Designing a minibinder against ribosome-recycling factor

The target is ribosome-recycling factor from Candidatus Berkelbacteria.

Target sequence: MEDPMLDKIIKDTRPKMEQAIDHFAQDIKSIHTGRSSASLVEDITVNHYNAMMPIKQVATITVPDANIIVVTPWDKGALQPIETAIRESGLQISPVNDGTAIRLVLPPMSTERRTELTKIIQKKAEEVRIALRTVREDAWKEVQRLEKANQITQDDKYRGEEQLNKMTSELNKKVDQIARHKETEIMSV

Starting binder: MSEERREEIRRIIAAIENIEALVVERIREVEESGGPDAEEQLAYLRQGLETLAANRAKYQRLLQ

All structures and binding effects described here are computed predictions, not laboratory measurements.

Q: What happens with Tyr44Ile and Leu52Tyr in the starting binder?

A: Binder Tyr44 rests against target Thr60, Thr72 and Trp74 and hydrogen-bonds to the Thr72 backbone, while Leu52 also meets Trp74. Predicted affinity falls sharply. The variant has no reliable docked arrangement. Tyrosine may crowd Trp74, but the two effects cannot be separated here.

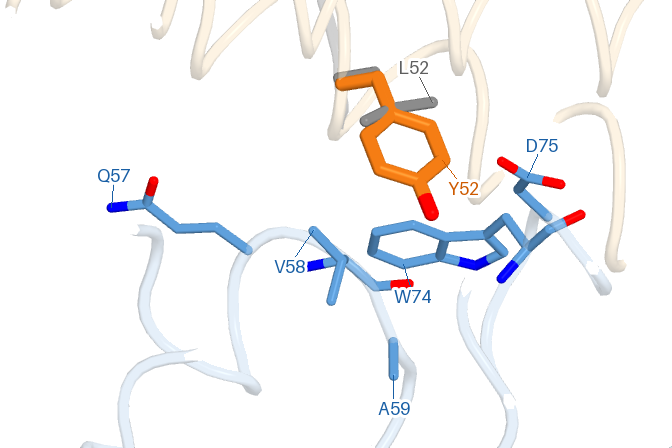
Leu52Tyr overlaid on the earlier pose near target Gln57 and Trp74, with the old side chain gray, the new one orange and target residues blue. Only one of the repeated predictions is pictured each time, with dashes for its possible hydrogen bonds; only those that persist from model to model count as bonds in the text.

Q: What does Ile19Ala do?

A: Ile19, in the binder's first helix, sits against target His48 and Tyr49. The variant is predicted to bind far worse. Its placement becomes uncertain, probably because alanine cannot fill the space beside those rings.

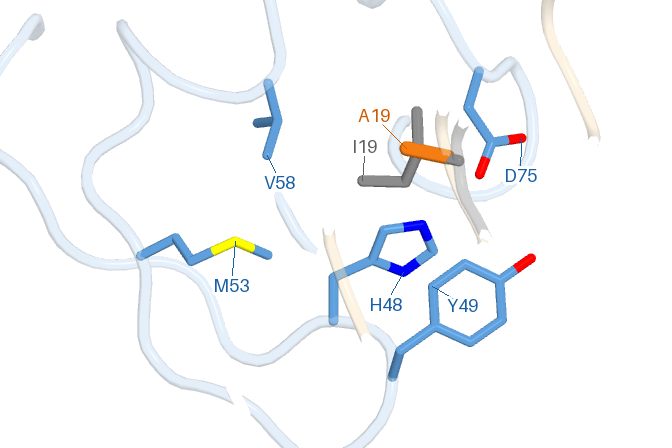
Ile19Ala overlaid on the earlier pose near target His48 and Tyr49.

Q: How do Asn18Arg and Ala38Arg fare together?

A: Binder Asn18 touches target Tyr49, while Ala38, in the second helix, makes no consistent target contact. Predicted binding is much stronger, and this variant becomes the current lead. Arg18 still meets Tyr49 and Arg38 has no regular partner, so the contacts do not explain the gain.

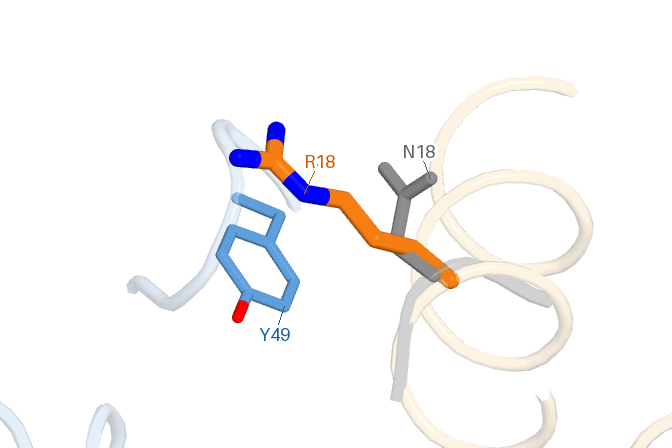
Asn18Arg beside target Tyr49.

Q: What follows from adding Arg11Ser and Leu22Asn?

A: Binder Arg11 hydrogen-bonds to the backbone of target Asn50, and Leu22 leans on Tyr49. Predicted affinity rises, and both substitutions join the current lead. Ser11 only grazes Asn50 and Ala51, while Asn22 hydrogen-bonds to Tyr49 and Asp75 and nestles against the latter. An amide plausibly suits these polar groups, though its contribution is not isolated.

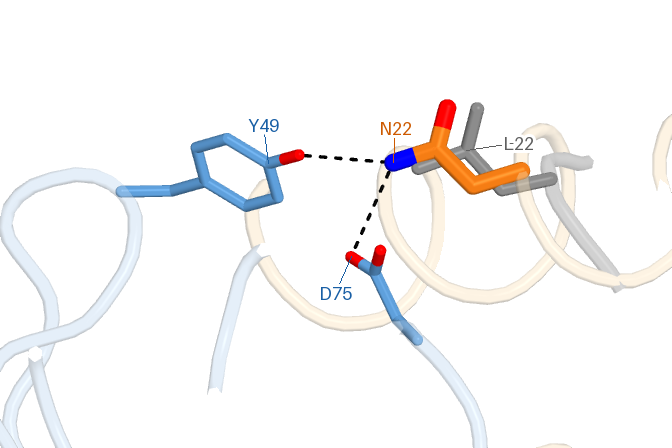
Leu22Asn with target Tyr49 and Asp75.

Q: What is the effect of Ile16Arg?

A: Binder Ile16 only brushes target Met53. The substitution is predicted to weaken binding greatly. No dependable pose emerges, perhaps because a long, charged side chain fits poorly beside the nonpolar methionine.

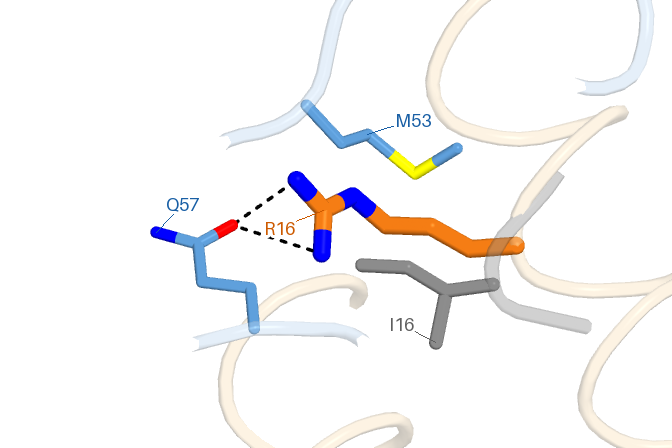
Ile16Arg near target Met53 and Gln57.

Q: How about Arg18Asn with Asn22Ala?

A: Binder Arg18 lies against target Tyr49, and Asn22 hydrogen-bonds to Tyr49 and Asp75. The predicted effect is strongly negative. Asn18 still touches Tyr49 and Ala22 touches Asp75, but both hydrogen bonds vanish, which may account for the drop. Binder Asn55 also loses target Gln57.

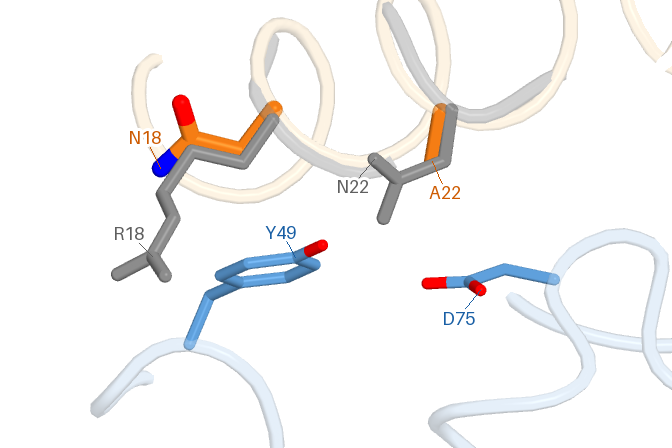
Asn22Ala and Arg18Asn beside target Tyr49 and Asp75.

Q: What comes of Tyr44Glu with Asn55Leu?

A: In the current lead, Tyr44 contacts target Thr60, Thr72 and Trp74, hydrogen-bonding to both threonines, while Asn55 meets Gln57. Predicted binding is far weaker. Glu44 keeps only Thr60, with its hydrogen bond, and Leu55 stays on Gln57. Binder Leu45 gains Trp74 and Tyr59 loses Gln57. A charge near the tryptophan or a nonpolar group beside the glutamine could be responsible.

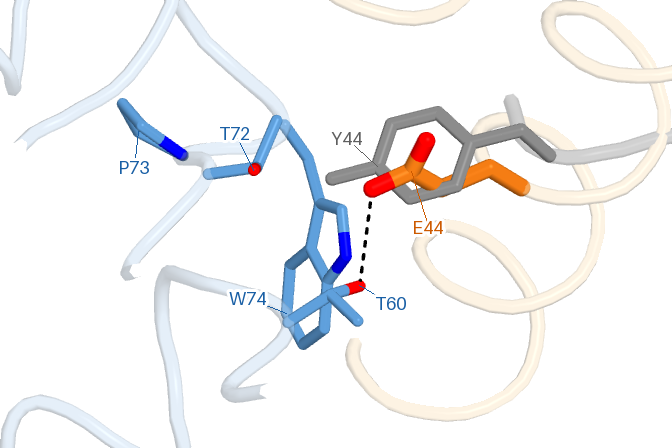
Tyr44Glu near target Thr60, Thr72 and Trp74.

Q: What does Ile19Val change?

A: Binder Ile19 spans target His48 and Tyr49. Predicted affinity falls steeply. Valine, just one carbon smaller, keeps Tyr49 but misses His48. Together with the alanine result, this suggests the position needs isoleucine's full reach.

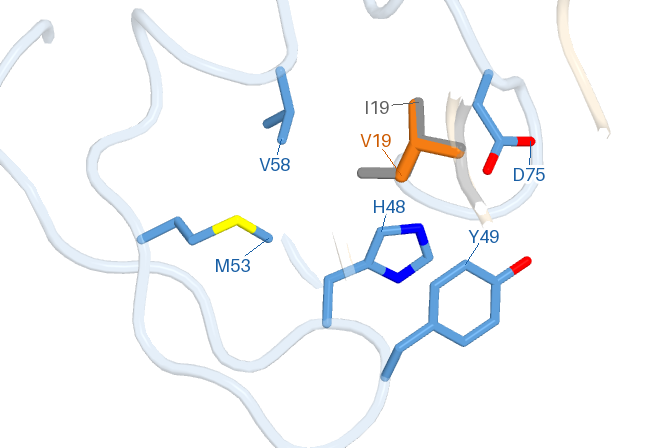
Ile19Val beside target His48 and Tyr49.

Q: What does Tyr44Ile do alone?

A: Binder Tyr44 still contacts target Thr60, Thr72 and Trp74, with hydrogen bonds to the first two. The variant is predicted to bind better and becomes the current lead. Ile44 merely skims Thr60 and Trp74, so contacts alone do not explain the gain; a compact nonpolar group may let the helix settle more comfortably. This casts suspicion on Leu52Tyr in the first variant, although that background differs.

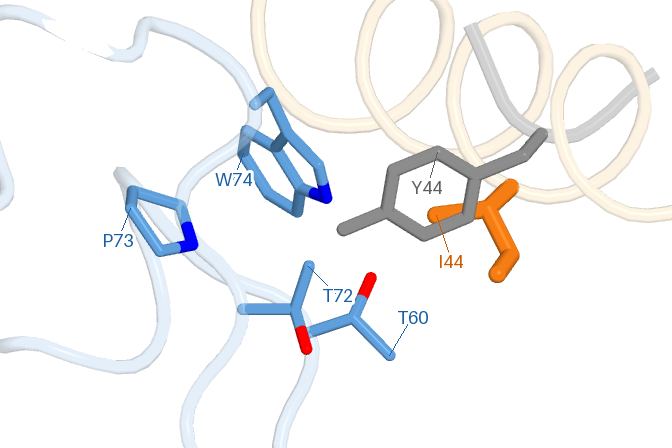
Tyr44Ile near target Thr60, Thr72 and Trp74.

Q: How do Thr51Arg and Asn55His perform?

A: On the binder's second helix, Thr51 touches target Trp74 and Asn55 touches Gln57. The pair is predicted to weaken binding. Both contacts persist, and Arg51 adds a hydrogen bond to the backbone of target Lys56. The contacts leave the decline unexplained, though either larger side chain may fit less well.

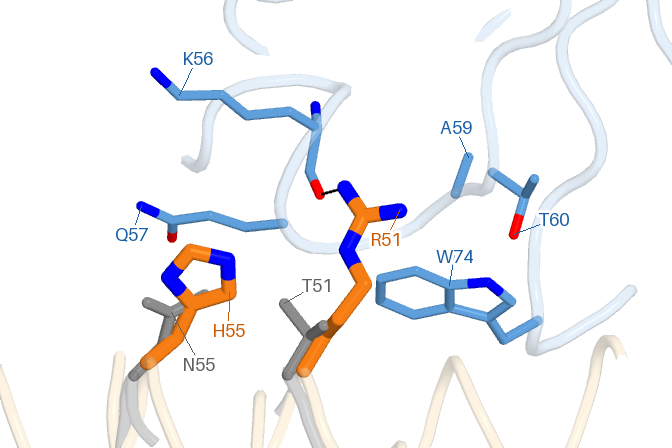
Thr51Arg and Asn55His near target Lys56, Gln57 and Trp74.

Q: What about Arg18Asn by itself?

A: Binder Arg18 rests on target Tyr49. Predicted binding is essentially unchanged, and the current lead keeps arginine. Asparagine makes the same contact. This points to Asn22Ala as the costly half of the earlier pair, and suggests that Ala38Arg contributes to the first gain, although the backgrounds differ.

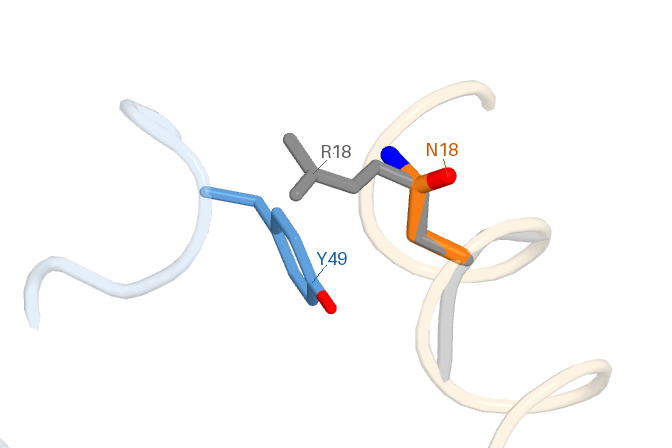
Arg18Asn beside target Tyr49.

Q: What results from Ala15Ser with Val23Thr?

A: Binder Ala15 tucks against target Tyr49 and Met53, and Val23 against Trp74. The predicted effect is large and negative. Ser15 keeps Tyr49 and hydrogen-bonds to the His48 backbone but loses Met53, while Thr23 only grazes Trp74 and Asp75. Binder Ile16 closes on Met53, and Tyr59 loses Gln57. Hydroxyl groups may be unwelcome at one or both of these nonpolar spots.

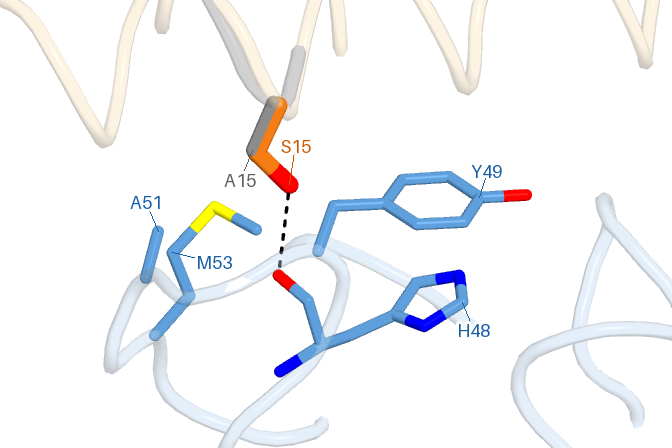
Ala15Ser among target His48, Tyr49 and Met53.

Q: And Ala15Leu with Val23Gly?

A: These again replace the binder's alanine beside target Tyr49 and Met53 and its valine beside Trp74. This variant is predicted to bind much worse. It finds no convincing placement. Leucine may overfill a tight space, while glycine removes the side chain facing Trp74 and tends to loosen helices.

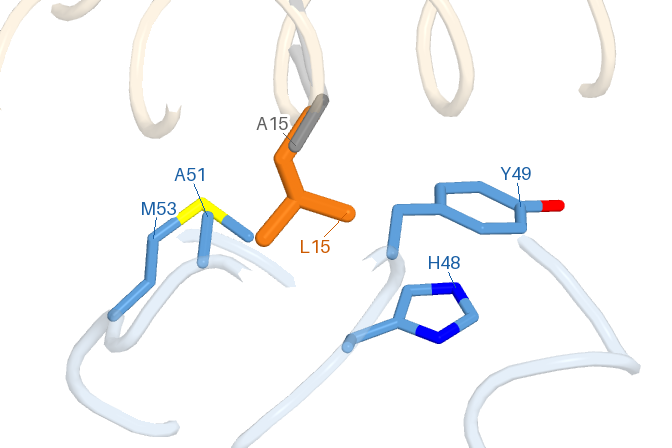
Ala15Leu overlaid on the earlier pose near target Tyr49 and Met53.

Q: What is the effect of Arg26Leu?

A: Binder Arg26 makes only glancing contact with target Lys76. Predicted affinity drops substantially. Leu26 lightly touches Trp74 instead. Such faint contacts explain little, though arginine's charge may complement target Asp75 nearby.

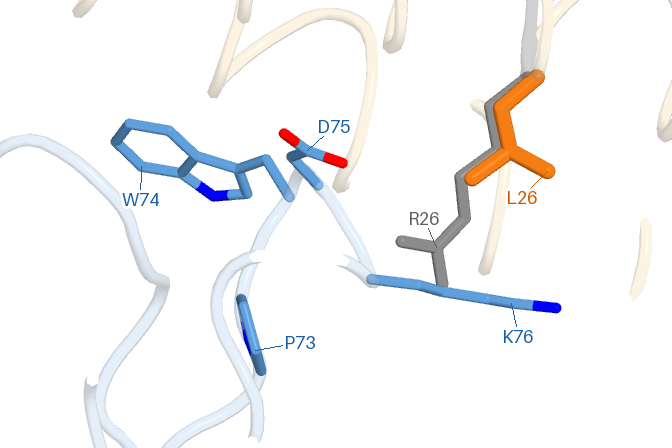
Arg26Leu near target Trp74, Asp75 and Lys76.

Q: What happens with Ile44Val?

A: Binder Ile44 skims target Thr60 and Trp74. The predicted effect is about neutral, and isoleucine stays. Valine makes the same light contacts, suggesting that either compact, branched side chain suffices.

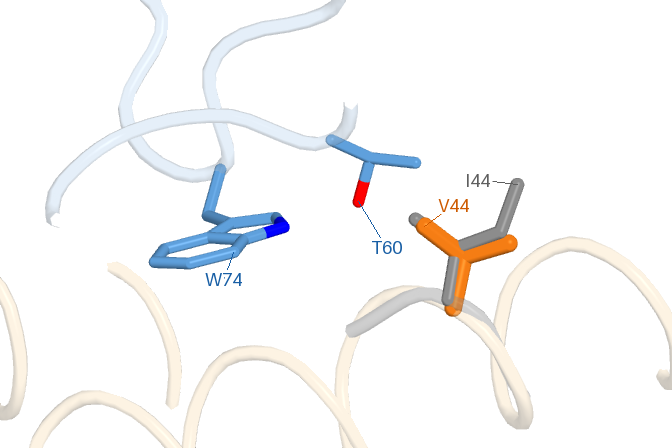
Ile44Val beside target Thr60 and Trp74.

Q: How does Val23Leu fare?

A: Binder Val23 sits against target Trp74. The substitution is predicted to weaken binding markedly. Leu23 reaches both Trp74 and Asp75, while binder Asn22 no longer sits snugly against Asp75. The longer side chain may disturb its neighbor's fit.

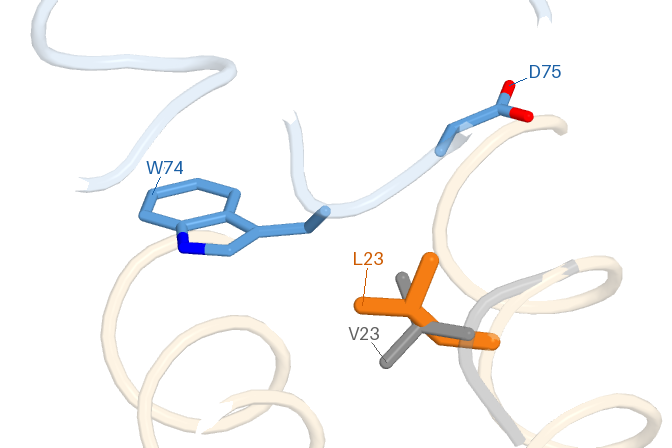
Val23Leu beside target Trp74 and Asp75.

Q: What do Ala15Trp and Arg26Trp do together?

A: Binder Ala15 contacts target Tyr49 and Met53, while Arg26 brushes Lys76. Predicted binding is much weaker. No trustworthy complex emerges. Tryptophan probably overcrowds position 15, but losing Arg26 is also costly in the leucine variant, so either could be responsible.

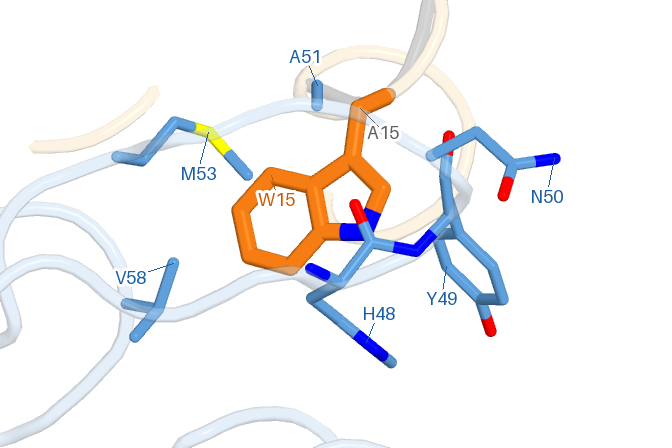
Ala15Trp overlaid on the earlier pose near target His48, Tyr49 and Met53.

Q: Which design is best overall?

A: The current lead, carrying Arg11Ser, Asn18Arg, Leu22Asn, Ala38Arg and Tyr44Ile, is predicted to bind far better than the starting binder, with a confidently modelled interface.

Final binder: MSEERREEIRSIIAAIERIEANVVERIREVEESGGPDREEQLAILRQGLETLAANRAKYQRLLQ

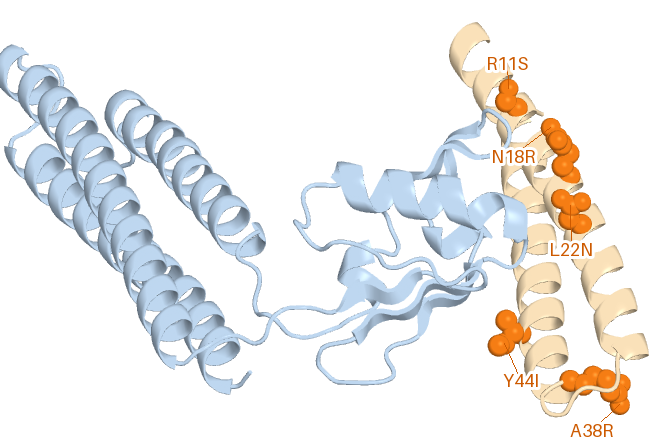
The whole final complex, with the target pale blue, the binder pale orange and side chains that differ from the start shown as orange spheres.

Q: What does this target want from a binder?

A: The predictions favor a close nonpolar fit around target His48, Tyr49, Met53 and Trp74. The binder's first helix supplies Ile12 against Met53, a small Ala15 against Tyr49 and Met53, Ile19 across His48 and Tyr49, and Val23 against Trp74. They also favor Asn22, which hydrogen-bonds to Tyr49 and Asp75, and keeping Ile16 and Arg26 despite their faint contacts. Position 18 accepts arginine or asparagine.

On the binder's second helix, Leu45, Thr51 and Leu52 gather around target Trp74, while Asn55 and the hydrogen-bonding Tyr59 meet Gln57. Position 44 does best with isoleucine or valine.

The predictions argue against shrinking position 19, lengthening 23, putting arginine at 16 or leucine at 26. Bulk or polarity at 15 and larger residues at 51, 52 and 55 also look unfavorable, though that evidence comes only from paired substitutions. An added hydrogen bond does not by itself guarantee stronger predicted binding.